User: What is the target?

Reply: It is a DksA C4-type domain-containing protein from Vibrionaceae, or possibly one domain of it. The binder is an antibody Fv.

User: Here is the target sequence: MSTNVENEIDLVQAQNALNEIINDQRSAIKSTKEAISNSSEMQRQADPIDTSYGTTEMQLNTSLIRKAEQTILACQASLKYIRDKEYGLCRSCWDEIEVSRLKTAPYLTHCSSCSQDQALVGRHVAQAR

And the starting Fv: VH: EVQLVQSGAEVKKPGASVKVSCKASGYTFTTYAIHWVRQAPGQGLEWMGRIRPDSGKTNYAQKFQGRVTMTRDTSISTAYMELSRLRSDDTAVYYCARGYGDYWGQGTLVTVSS VL: QSVLTQPPSVSEAPRQRVTISCSGSSSNIARVDVHWYQQLPGKAPKLLIYYNSRRAAGVSDRFSGSKSGTSASLAISGLQSEDEADYYCAAFDFSLYAVVFGGGTKLTVL

This is the structural model for those sequences.
Amino acid sequence: MSTNVENEIDLVQAQNALNEIINDQRSAIKSTKEAISNSSEMQRQADPIDTSYGTTEMQLNTSLIRKAEQTILACQASLKYIRDKEYGLCRSCWDEIEVSRLKTAPYLTHCSSCSQDQALVGRHVAQAR
Amino acid sequence: EVQLVQSGAEVKKPGASVKVSCKASGYTFTTYAIHWVRQAPGQGLEWMGRIRPDSGKTNYAQKFQGRVTMTRDTSISTAYMELSRLRSDDTAVYYCARGYGDYWGQGTLVTVSS
Amino acid sequence: QSVLTQPPSVSEAPRQRVTISCSGSSSNIARVDVHWYQQLPGKAPKLLIYYNSRRAAGVSDRFSGSKSGTSASLAISGLQSEDEADYYCAAFDFSLYAVVFGGGTKLTVL
């Protein structure tokens, strides 16, 4: 059984977009890791005061790598969902993800309301009482 | 505060239909699916289906396909579940729940007896 | 027969720990988030754990959830008499294209 979303989206185009995003993210990770390696070499040569700049840059670069890896995982999950005829189902509420959002961000695994709940979980879950 | 308030208990004869309402308040009604779940006496929870209030799209469990109709009226933030051709094993408490079930209605007992 | 298998009952002494299993398959638990509901006698179900392991508002940290492969687990530590209830897991099943519940587990605190 396929989802209603699969009848409204060109799945071949979605697969191509997901693979392109994966490739782009892998290239970004490689470039960021090279920047980390170059920065570490410069840090060994810097005086003690300059090491604070390296720590801030390291935190940013680590965050960029983590974000890129999360995007790759979402793309890989979405490719699996397409293969298994499960694409477009929200993982949390099990309803359909909005087609308009999937056309611009094919790796989405949650509908807009569940995405909002995840971003506000601590505050809104407490208020729901 | 989020609330789902259901219509009152009903007694029906076999072959009749029942329509249970679920009035939502405290949130934007169109942002979450409404699920209908029933529980026969002494039994577990059984999913019947869901409706998206924004579009009216429905998804029914195969067991109820052809007997259940789920609708909504967005002007009064109310979802409805109608079950037709009732039989005695349809006696249950019927619940509505929002989304992933963070809020549930209080339940509506439907008794089907001759 | 429920698609998700839970033990029909579990019991344990006060202040002890119990776990409730929810066994599914590659068509459900392996693919989506699992939620857990507590149902006190005579009451509507109440969300306990969502997104596999997050506690709902007002739920004690004595409750925890986890998921691995095709199974999910609910753990309750420091058991209290008010924990006596029925507990249900839920997931979406792609073979049925439907939400499925476990059969429920009655917890008794001895």
């Amino acid at each position: 059984m396929s989802t209603n979303v699969e009848n409204e989206i060109d799945l071949v185009q979605a697969q191509n977009a997901l693979n392109e995003i994966i490739n782009d993210q892998r290239s970004a990770i490689k470039s960021t890791k090279e920047a980390i390696s170059n920065s570490s070499e410069m840090q060994r040569q810097a005086d003690p005061i300059d090491t604070s700049y390296g720590t801030t840059e390291m935190q940013l670069n680590t965050s960029l790598i983590r974000k890129a890896e999360q995007t790759i995982l979402a793309c890989q999950a979405s490719l699996k969902y397409i293969r298994d005829k499960e694409y477009g189902l929200c993982r949390s509420c099990w309803d359909e993800i909005e087609v308009s959002r999937l056309k611009t961000a094919p790796y989405l695994t949650h509908c807009s309301s569940c995405s909002q709940d995840q971003a506000l979980v601590g505050r809104h879950v407490a208020q729901a009482r | 505060e989020v609330q789902l308030v259901q219509s009152g208990a009903e007694v029906k004869k076999p072959g009749a239909s029942v329509k249970v309402s679920c009035k939502a308040s405290g949130y934007t009604f169109t942002t979450y699916a409404i699920h209908w779940v029933r529980q026969a006496p002494g039994q577990g929870l059984e999913w019947m289906g869901r409706i998206r209030p924004d579009s009216g799209k429905t998804n029914y469990a195969q067991k109820f396909q052809g007997r259940v109709t789920m609708t909504r009226d967005t002007s009064i933030s109310t979802a409805y579940m109608e079950l037709s051709r009732l039989r005695s094993d349809d006696t249950a408490v019927y619940y509505c729940a929002r989304g992933y079930g963070d809020y549930w209605g209080q339940g509506t007992l439907v008794t089907v007896s001759s | 027969q429920s698609v998700l298998t839970q033990p029909p009952s579990v019991s344990e002494a006060p202040r002890q720990r119990v776990t409730i299993s929810c066994s599914g398959s590659s068509s459900n638990i392996a693919r989506v988030d699992v939620h857990w509901y507590q149902q006190l006698p005579g009451k509507a179900p109440k969300l306990l754990i969502y997104y596999n392991s997050r506690r709902a508002a007002g739920v004690s940290d004595r409750f925890s959830g986890s998921k691995s492969g095709t199974s999910a687990s609910l753990a309750i530590s420091g058991l209290q008499s008010e924990d006596e209830a029925d507990y249900y897991c839920a997931a979406f099943d792609f073979s049925l294209y439907a939400v499925v519940f476990g059969g429920g587990t009655k917890l008794t605190v001895l």

Where is the site?

Reply: It spans the target's N-terminus, the loop running from K85 to E96, and a largely helical stretch from S113 to R123. Binder residues carry H: or L: for the heavy or light chain, and unprefixed residues are the target's. Numbering is sequential along each chain. Every structure and every effect on binding here is a computer prediction, not a measurement.

User: What would you expect from R to L at position H:52, in CDR-H2?

Reply: The starting design, our incumbent, has no reliable pose, so H:R52 has no assignable partners. Expect weaker binding, likely. The mutant has no dependable pose either. Losing a positive charge may matter, but no contact shows it.

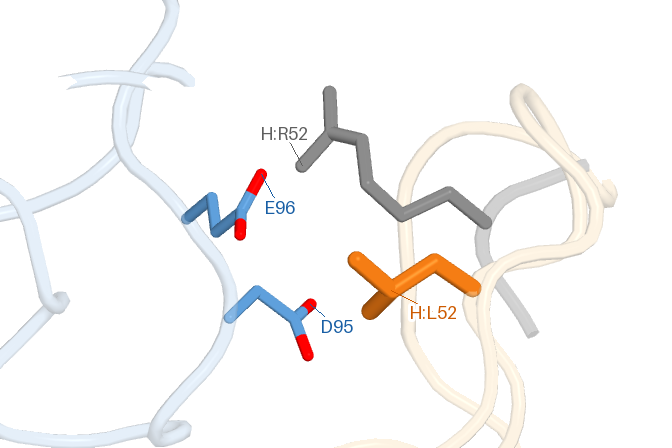
R to L at H:52 with target D95 and E96, showing the old side chain in gray, the new one in orange and target residues in blue. Each close-up shows one of several predicted models, with close polar atoms joined by dashes; the text follows the consensus of the predictions, so the two can differ.

User: Are R to Q at position H:50 and A to P at position L:56 expected to enhance or reduce affinity?

Reply: These lie in CDR-H2 and CDR-L2, with unknown contacts. The pair is expected to reduce it. Placement stays uncertain, and the lost charge cannot be separated from the stiffer backbone.

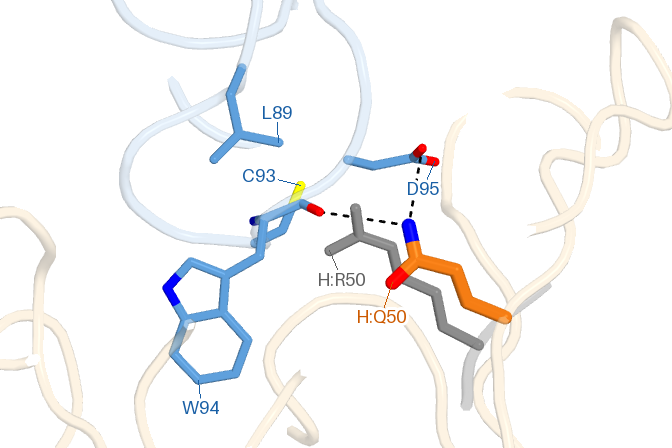
R to Q at H:50, with target L89, C93, W94 and D95.

User: T to S at position H:31 plus V to I at position L:32: keep or toss?

Reply: Both are in the first CDR of their chain, without established partners. Predicted binding is about the same, so the incumbent stays. The pose remains unresolved, and conservative swaps of one methyl group each plausibly change little.

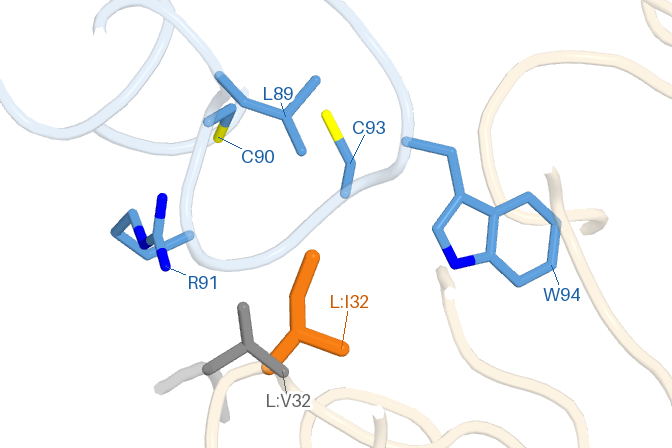
V to I at L:32, with target L89, R91 and W94.

User: How does Y to P at position H:103 with A to V at position L:56 compare with the incumbent?

Reply: Neither the CDR-H3 tyrosine nor the CDR-L2 alanine has known contacts. The mutant is predicted to fare worse, still without a credible pose. Proline might distort the base of CDR-H3, though valine could also be responsible.

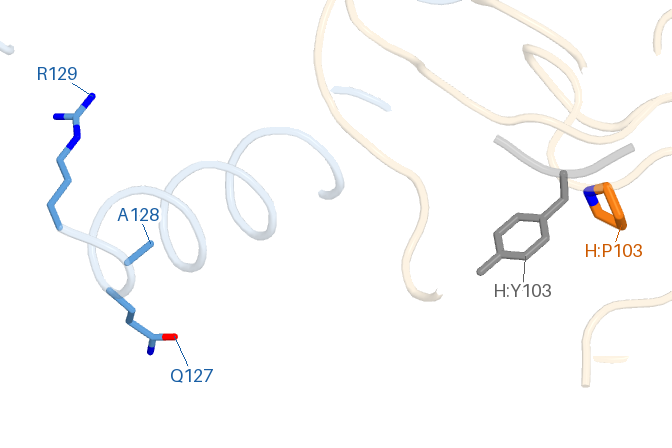
Y to P at H:103, with target Q127, A128 and R129.

User: What would you expect from Y to F at position H:32 and A to M at position L:91?

Reply: What these CDR-H1 and CDR-L3 residues touch is undetermined. Expect weaker binding, probably. One mutation removes a hydroxyl and the other adds bulk, but no interface emerges to show which matters.

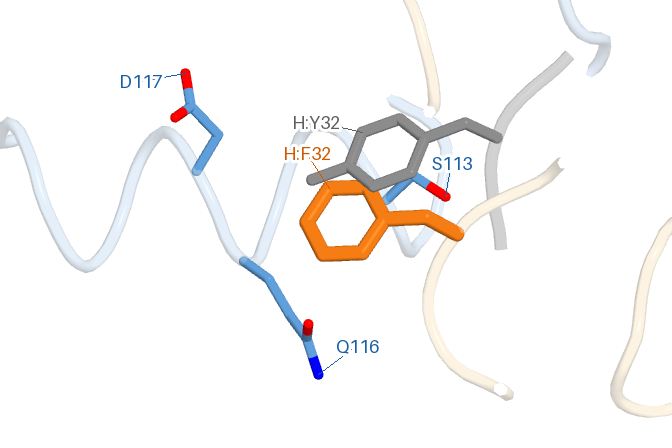
Y to F at H:32, with target S113, Q116 and D117.

User: Would A to S at position L:57 with F to V at position L:92 enhance or reduce affinity?

Reply: They sit in CDR-L2 and CDR-L3, again with no identifiable partners. The expected effect is a reduction. The mutant cannot be placed reliably, so a cost from losing the aromatic ring is only a guess.

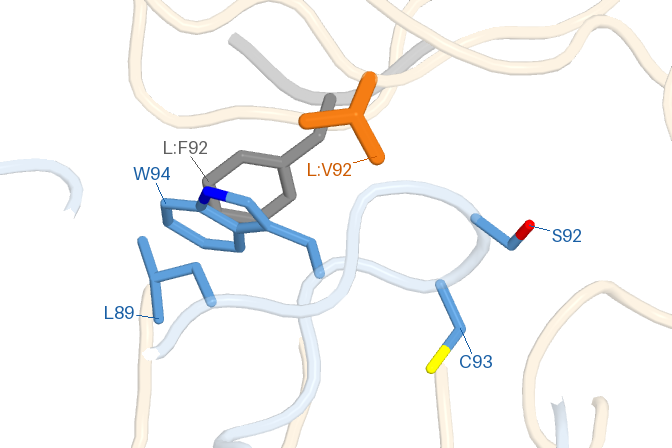
F to V at L:92, with target L89, S92, C93 and W94.

User: A to F at position L:91, alone: keep or toss?

Reply: This alanine's contacts are still unknown. Toss; predicted binding worsens, and the pose stays uncertain. Together with the methionine mutant, this suggests little room for a large side chain here.

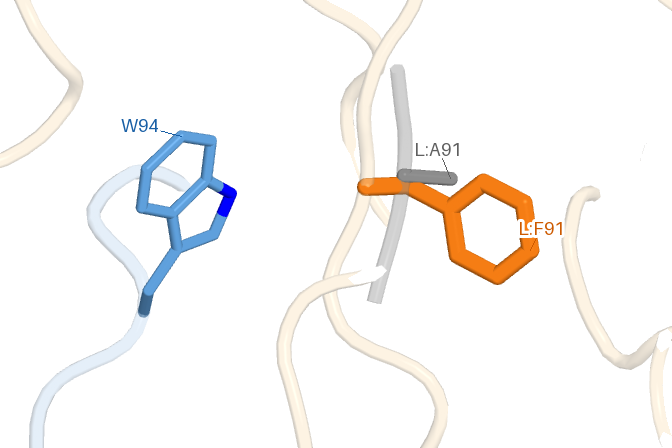
A to F at L:91, with target W94.

User: How does F to Y at position L:94 fare?

Reply: H:R52 and its fellow CDR residues still lack defined partners, and so does L:F94 in CDR-L3. The mutant is predicted to fare worse. It adds only a hydroxyl, and without a trustworthy pose the loss goes unexplained.

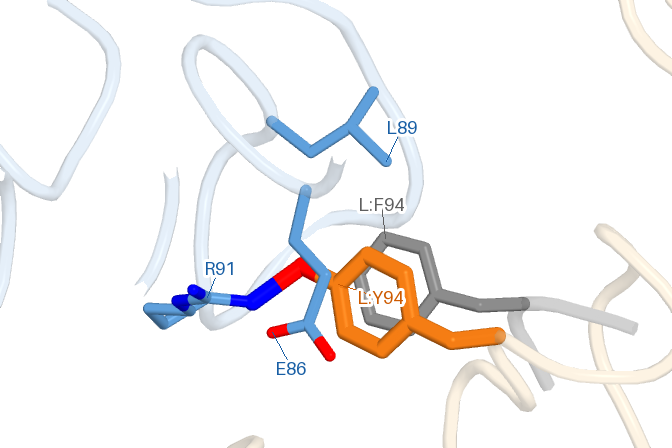
F to Y at L:94, with target E86, L89 and R91.

User: What would you expect from R to S at position L:31?

Reply: This CDR-L1 arginine has no assignable contact. Expect much stronger binding; the mutant becomes the incumbent. A credible pose appears, with L:S31 hydrogen bonding to E86. Arginine could in principle pair with glutamate too, so size is the likelier explanation: serine may let the loop approach closely where a long side chain gets in the way.

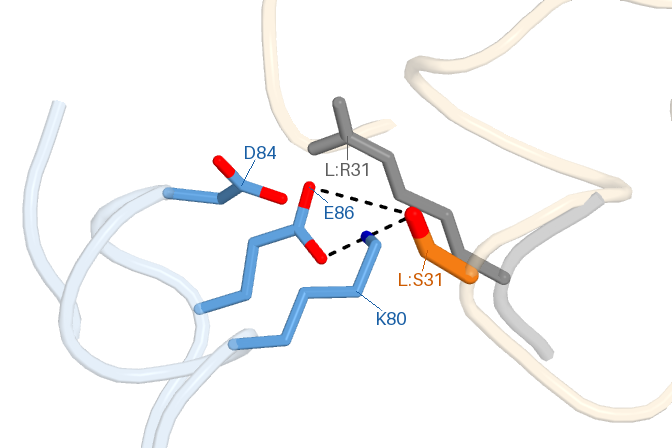
R to S at L:31, with target K80, D84 and E86.

User: Are A to W at position L:90 and A to F at position L:91 expected to enhance or reduce affinity?

Reply: In CDR-L3, L:A90 rests against W94 and L:A91 just grazes it. The pair is expected to reduce affinity sharply. The pose is no longer dependable, probably because the added rings crowd the space W94 occupies. Phenylalanine at L:91 is already unfavorable alone, so the tryptophan's share is unclear.

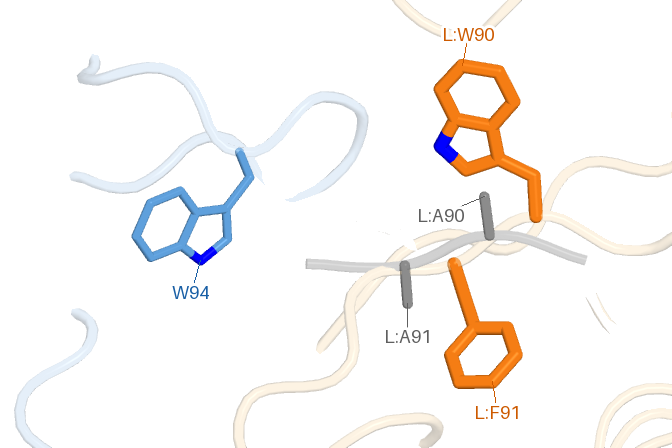
A to W at L:90 and A to F at L:91, with target W94.

User: Y to W at position L:50 plus F to R at position L:92: keep or toss?

Reply: The framework residue L:Y50 brushes V121, while L:F92 lies against L89 and W94. Toss; predicted binding is far worse, and the defined pose disappears. A charged side chain probably suits that hydrophobic patch poorly, although the larger framework ring may contribute.

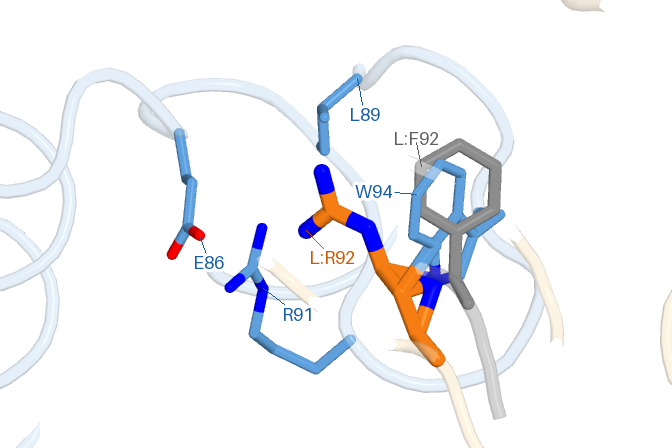
F to R at L:92, with target E86, L89, R91 and W94.

User: How does R to T at position H:98 with V to N at position L:32 compare?

Reply: H:R98, at the base of CDR-H3, makes no consistent target contact, and L:V32 packs against W94. The mutant is predicted to fare far worse, with no reliable placement. Asparagine may be too polar beside the tryptophan, or H:R98 may support its own loop.

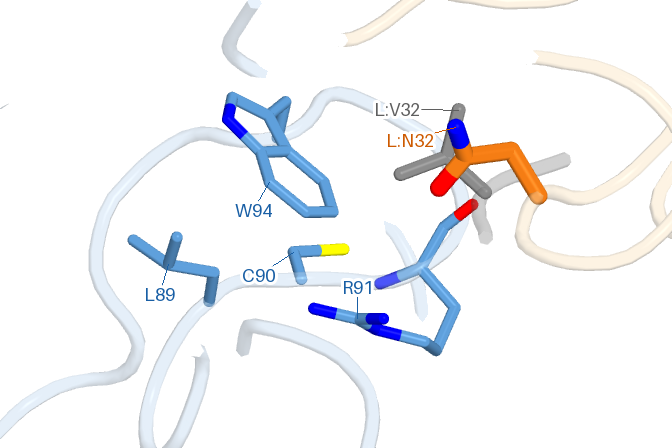
V to N at L:32, with target L89, R91 and W94.

User: What would you expect from Y to A at position L:97?

Reply: This CDR-L3 tyrosine lies against M1 and T3. Expect weaker binding, likely. Alanine keeps the M1 contact but loses T3, and the salt bridge from H:R52 to E96 also goes. The ring seems to hold the target's N-terminus and may steady the neighboring interface.

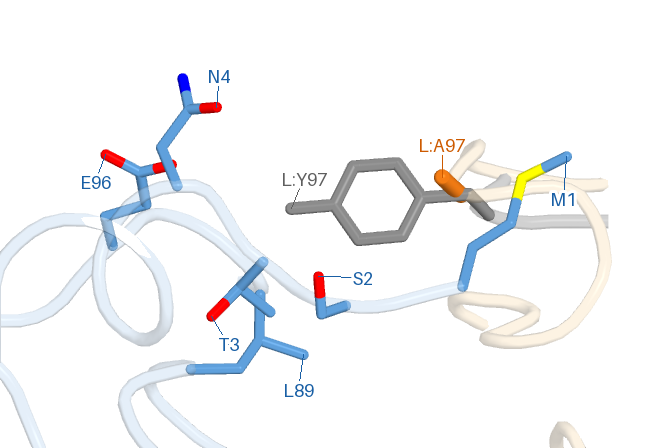
Y to A at L:97, with target M1, S2, T3 and E96.

User: Would K to R at position H:57 with F to Y at position L:92 enhance or reduce affinity?

Reply: H:K57, in CDR-H2, only skims N4 and E8, and L:F92 contacts L89 and W94. The pair is expected to enhance it, and both mutations carry forward. H:R57 packs against N4 and E96 and forms salt bridges with E8 and E96, while L:Y92 keeps the phenylalanine's partners. Elsewhere, H:R52 gains packing with E96, L:F94 meets R91, and L:Y97 hydrogen bonds to the M1 backbone. Arginine's broad charged tip plausibly spans two glutamates better than lysine's, but neither mutation is tried alone.

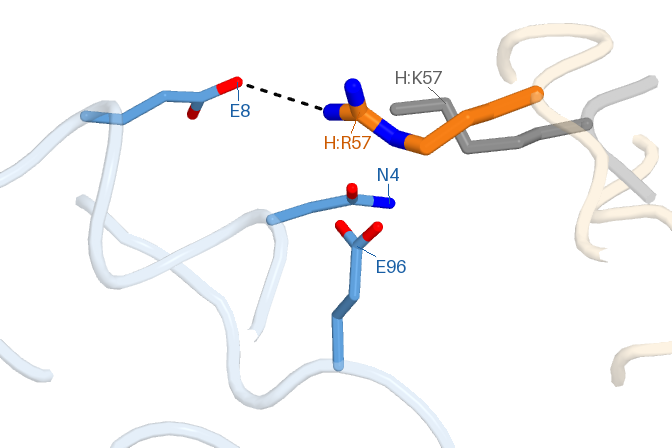
K to R at H:57, with target N4, E8 and E96.

User: Y to K at position H:100 plus V to F at position L:32: keep or toss?

Reply: H:Y100, in CDR-H3, rests on C93, and L:V32 touches R91 and W94. Toss; predicted binding falls steeply and no convincing pose remains. Phenylalanine may overfill a space suited to valine or isoleucine, and lysine may be a poor substitute for the ring on C93. Either could be responsible.

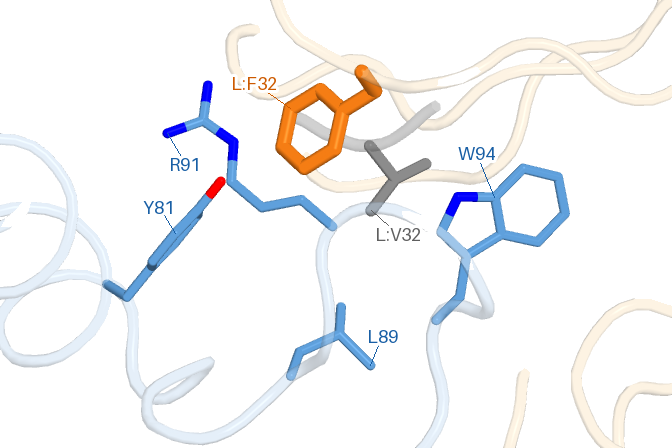
V to F at L:32, with target Y81, L89, R91 and W94.

User: How does G to L at position H:101 with R to Q at position L:54 fare?

Reply: H:G101, in CDR-H3, has no lasting target contact, and L:R54, in CDR-L2, lightly touches V121. The mutant is predicted to fare better and becomes the incumbent. L:Q54 now packs against V121, L:D33 gains a salt bridge with R123, and L:Y51 packs against and hydrogen bonds to D117. Removing a positive charge may ease the approach to R123. H:L101 still has no regular partner, but it could reshape its loop, so the credit stays shared.

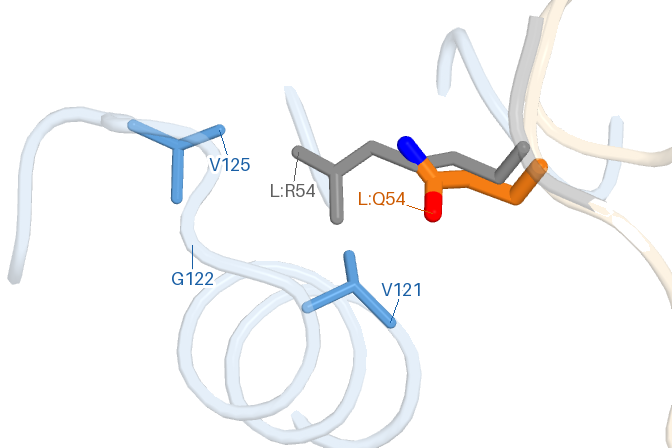
R to Q at L:54, with target V121, G122 and V125.

User: What would you expect from R to K at position H:50 and Y to L at position H:100?

Reply: H:R50 hydrogen bonds to the W94 backbone, and H:Y100 contacts C93. Expect weaker binding, probably. H:K50 keeps that bond and adds a salt bridge with D95, while H:L100 still touches C93. These contacts do not explain the decline, and they show that an extra salt bridge need not improve a prediction.

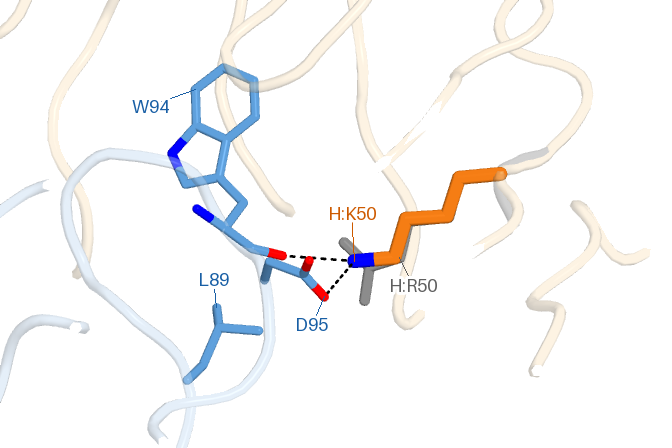
R to K at H:50, with target L89, W94 and D95.

User: Which design comes out best overall?

Reply: It combines R to S at L:31, K to R at H:57, F to Y at L:92, G to L at H:101 and R to Q at L:54. Its predicted binding is far better than the start's, with moderate confidence in the interface.

Its sequence is: VH: EVQLVQSGAEVKKPGASVKVSCKASGYTFTTYAIHWVRQAPGQGLEWMGRIRPDSGRTNYAQKFQGRVTMTRDTSISTAYMELSRLRSDDTAVYYCARGYLDYWGQGTLVTVSS VL: QSVLTQPPSVSEAPRQRVTISCSGSSSNIASVDVHWYQQLPGKAPKLLIYYNSQRAAGVSDRFSGSKSGTSASLAISGLQSEDEADYYCAAYDFSLYAVVFGGGTKLTVL

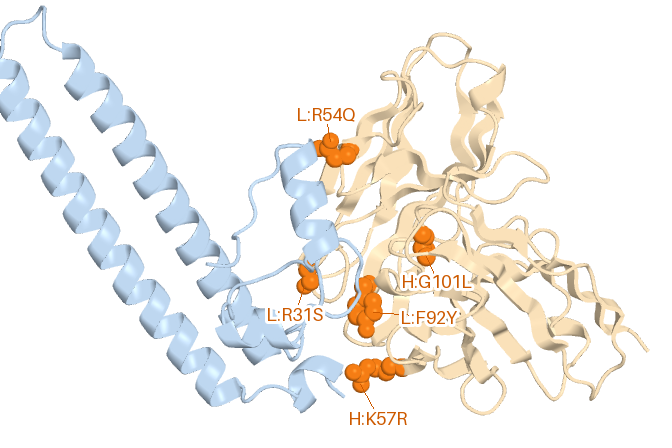
The whole final complex, with the target in pale blue, the binder in pale orange and side chains that differ from the start as orange spheres.

User: What does this target want from a binder?

Reply: The predictions favor a close fit around W94, supplied by L:V32, L:H35, L:A90, L:Y92 and L:V99, with alanine next door at L:91. They favor a small polar residue at L:31 facing E86, the clearest single gain. Aromatic side chains at L:92, L:94, L:97 and H:100 cover the target's loop and N-terminus.

On the acidic side, the best model uses H:R52 against D95 and E96, H:R57 against E8 and E96, and H:R50 on the W94 backbone. L:D33 grips the R91 to W94 segment and pairs with R123, while L:Y51 and neutral L:Q54 meet the helix around V121.

The predictions argue against arginine at L:31, bulk at L:91, leucine at H:52, an added hydroxyl at L:94 and trimming L:Y97. More tentatively, since the evidence comes from paired mutations, they disfavor bulk at L:90, polar or aromatic residues at L:32, losing the rings at L:92 or H:100, and replacing H:R50.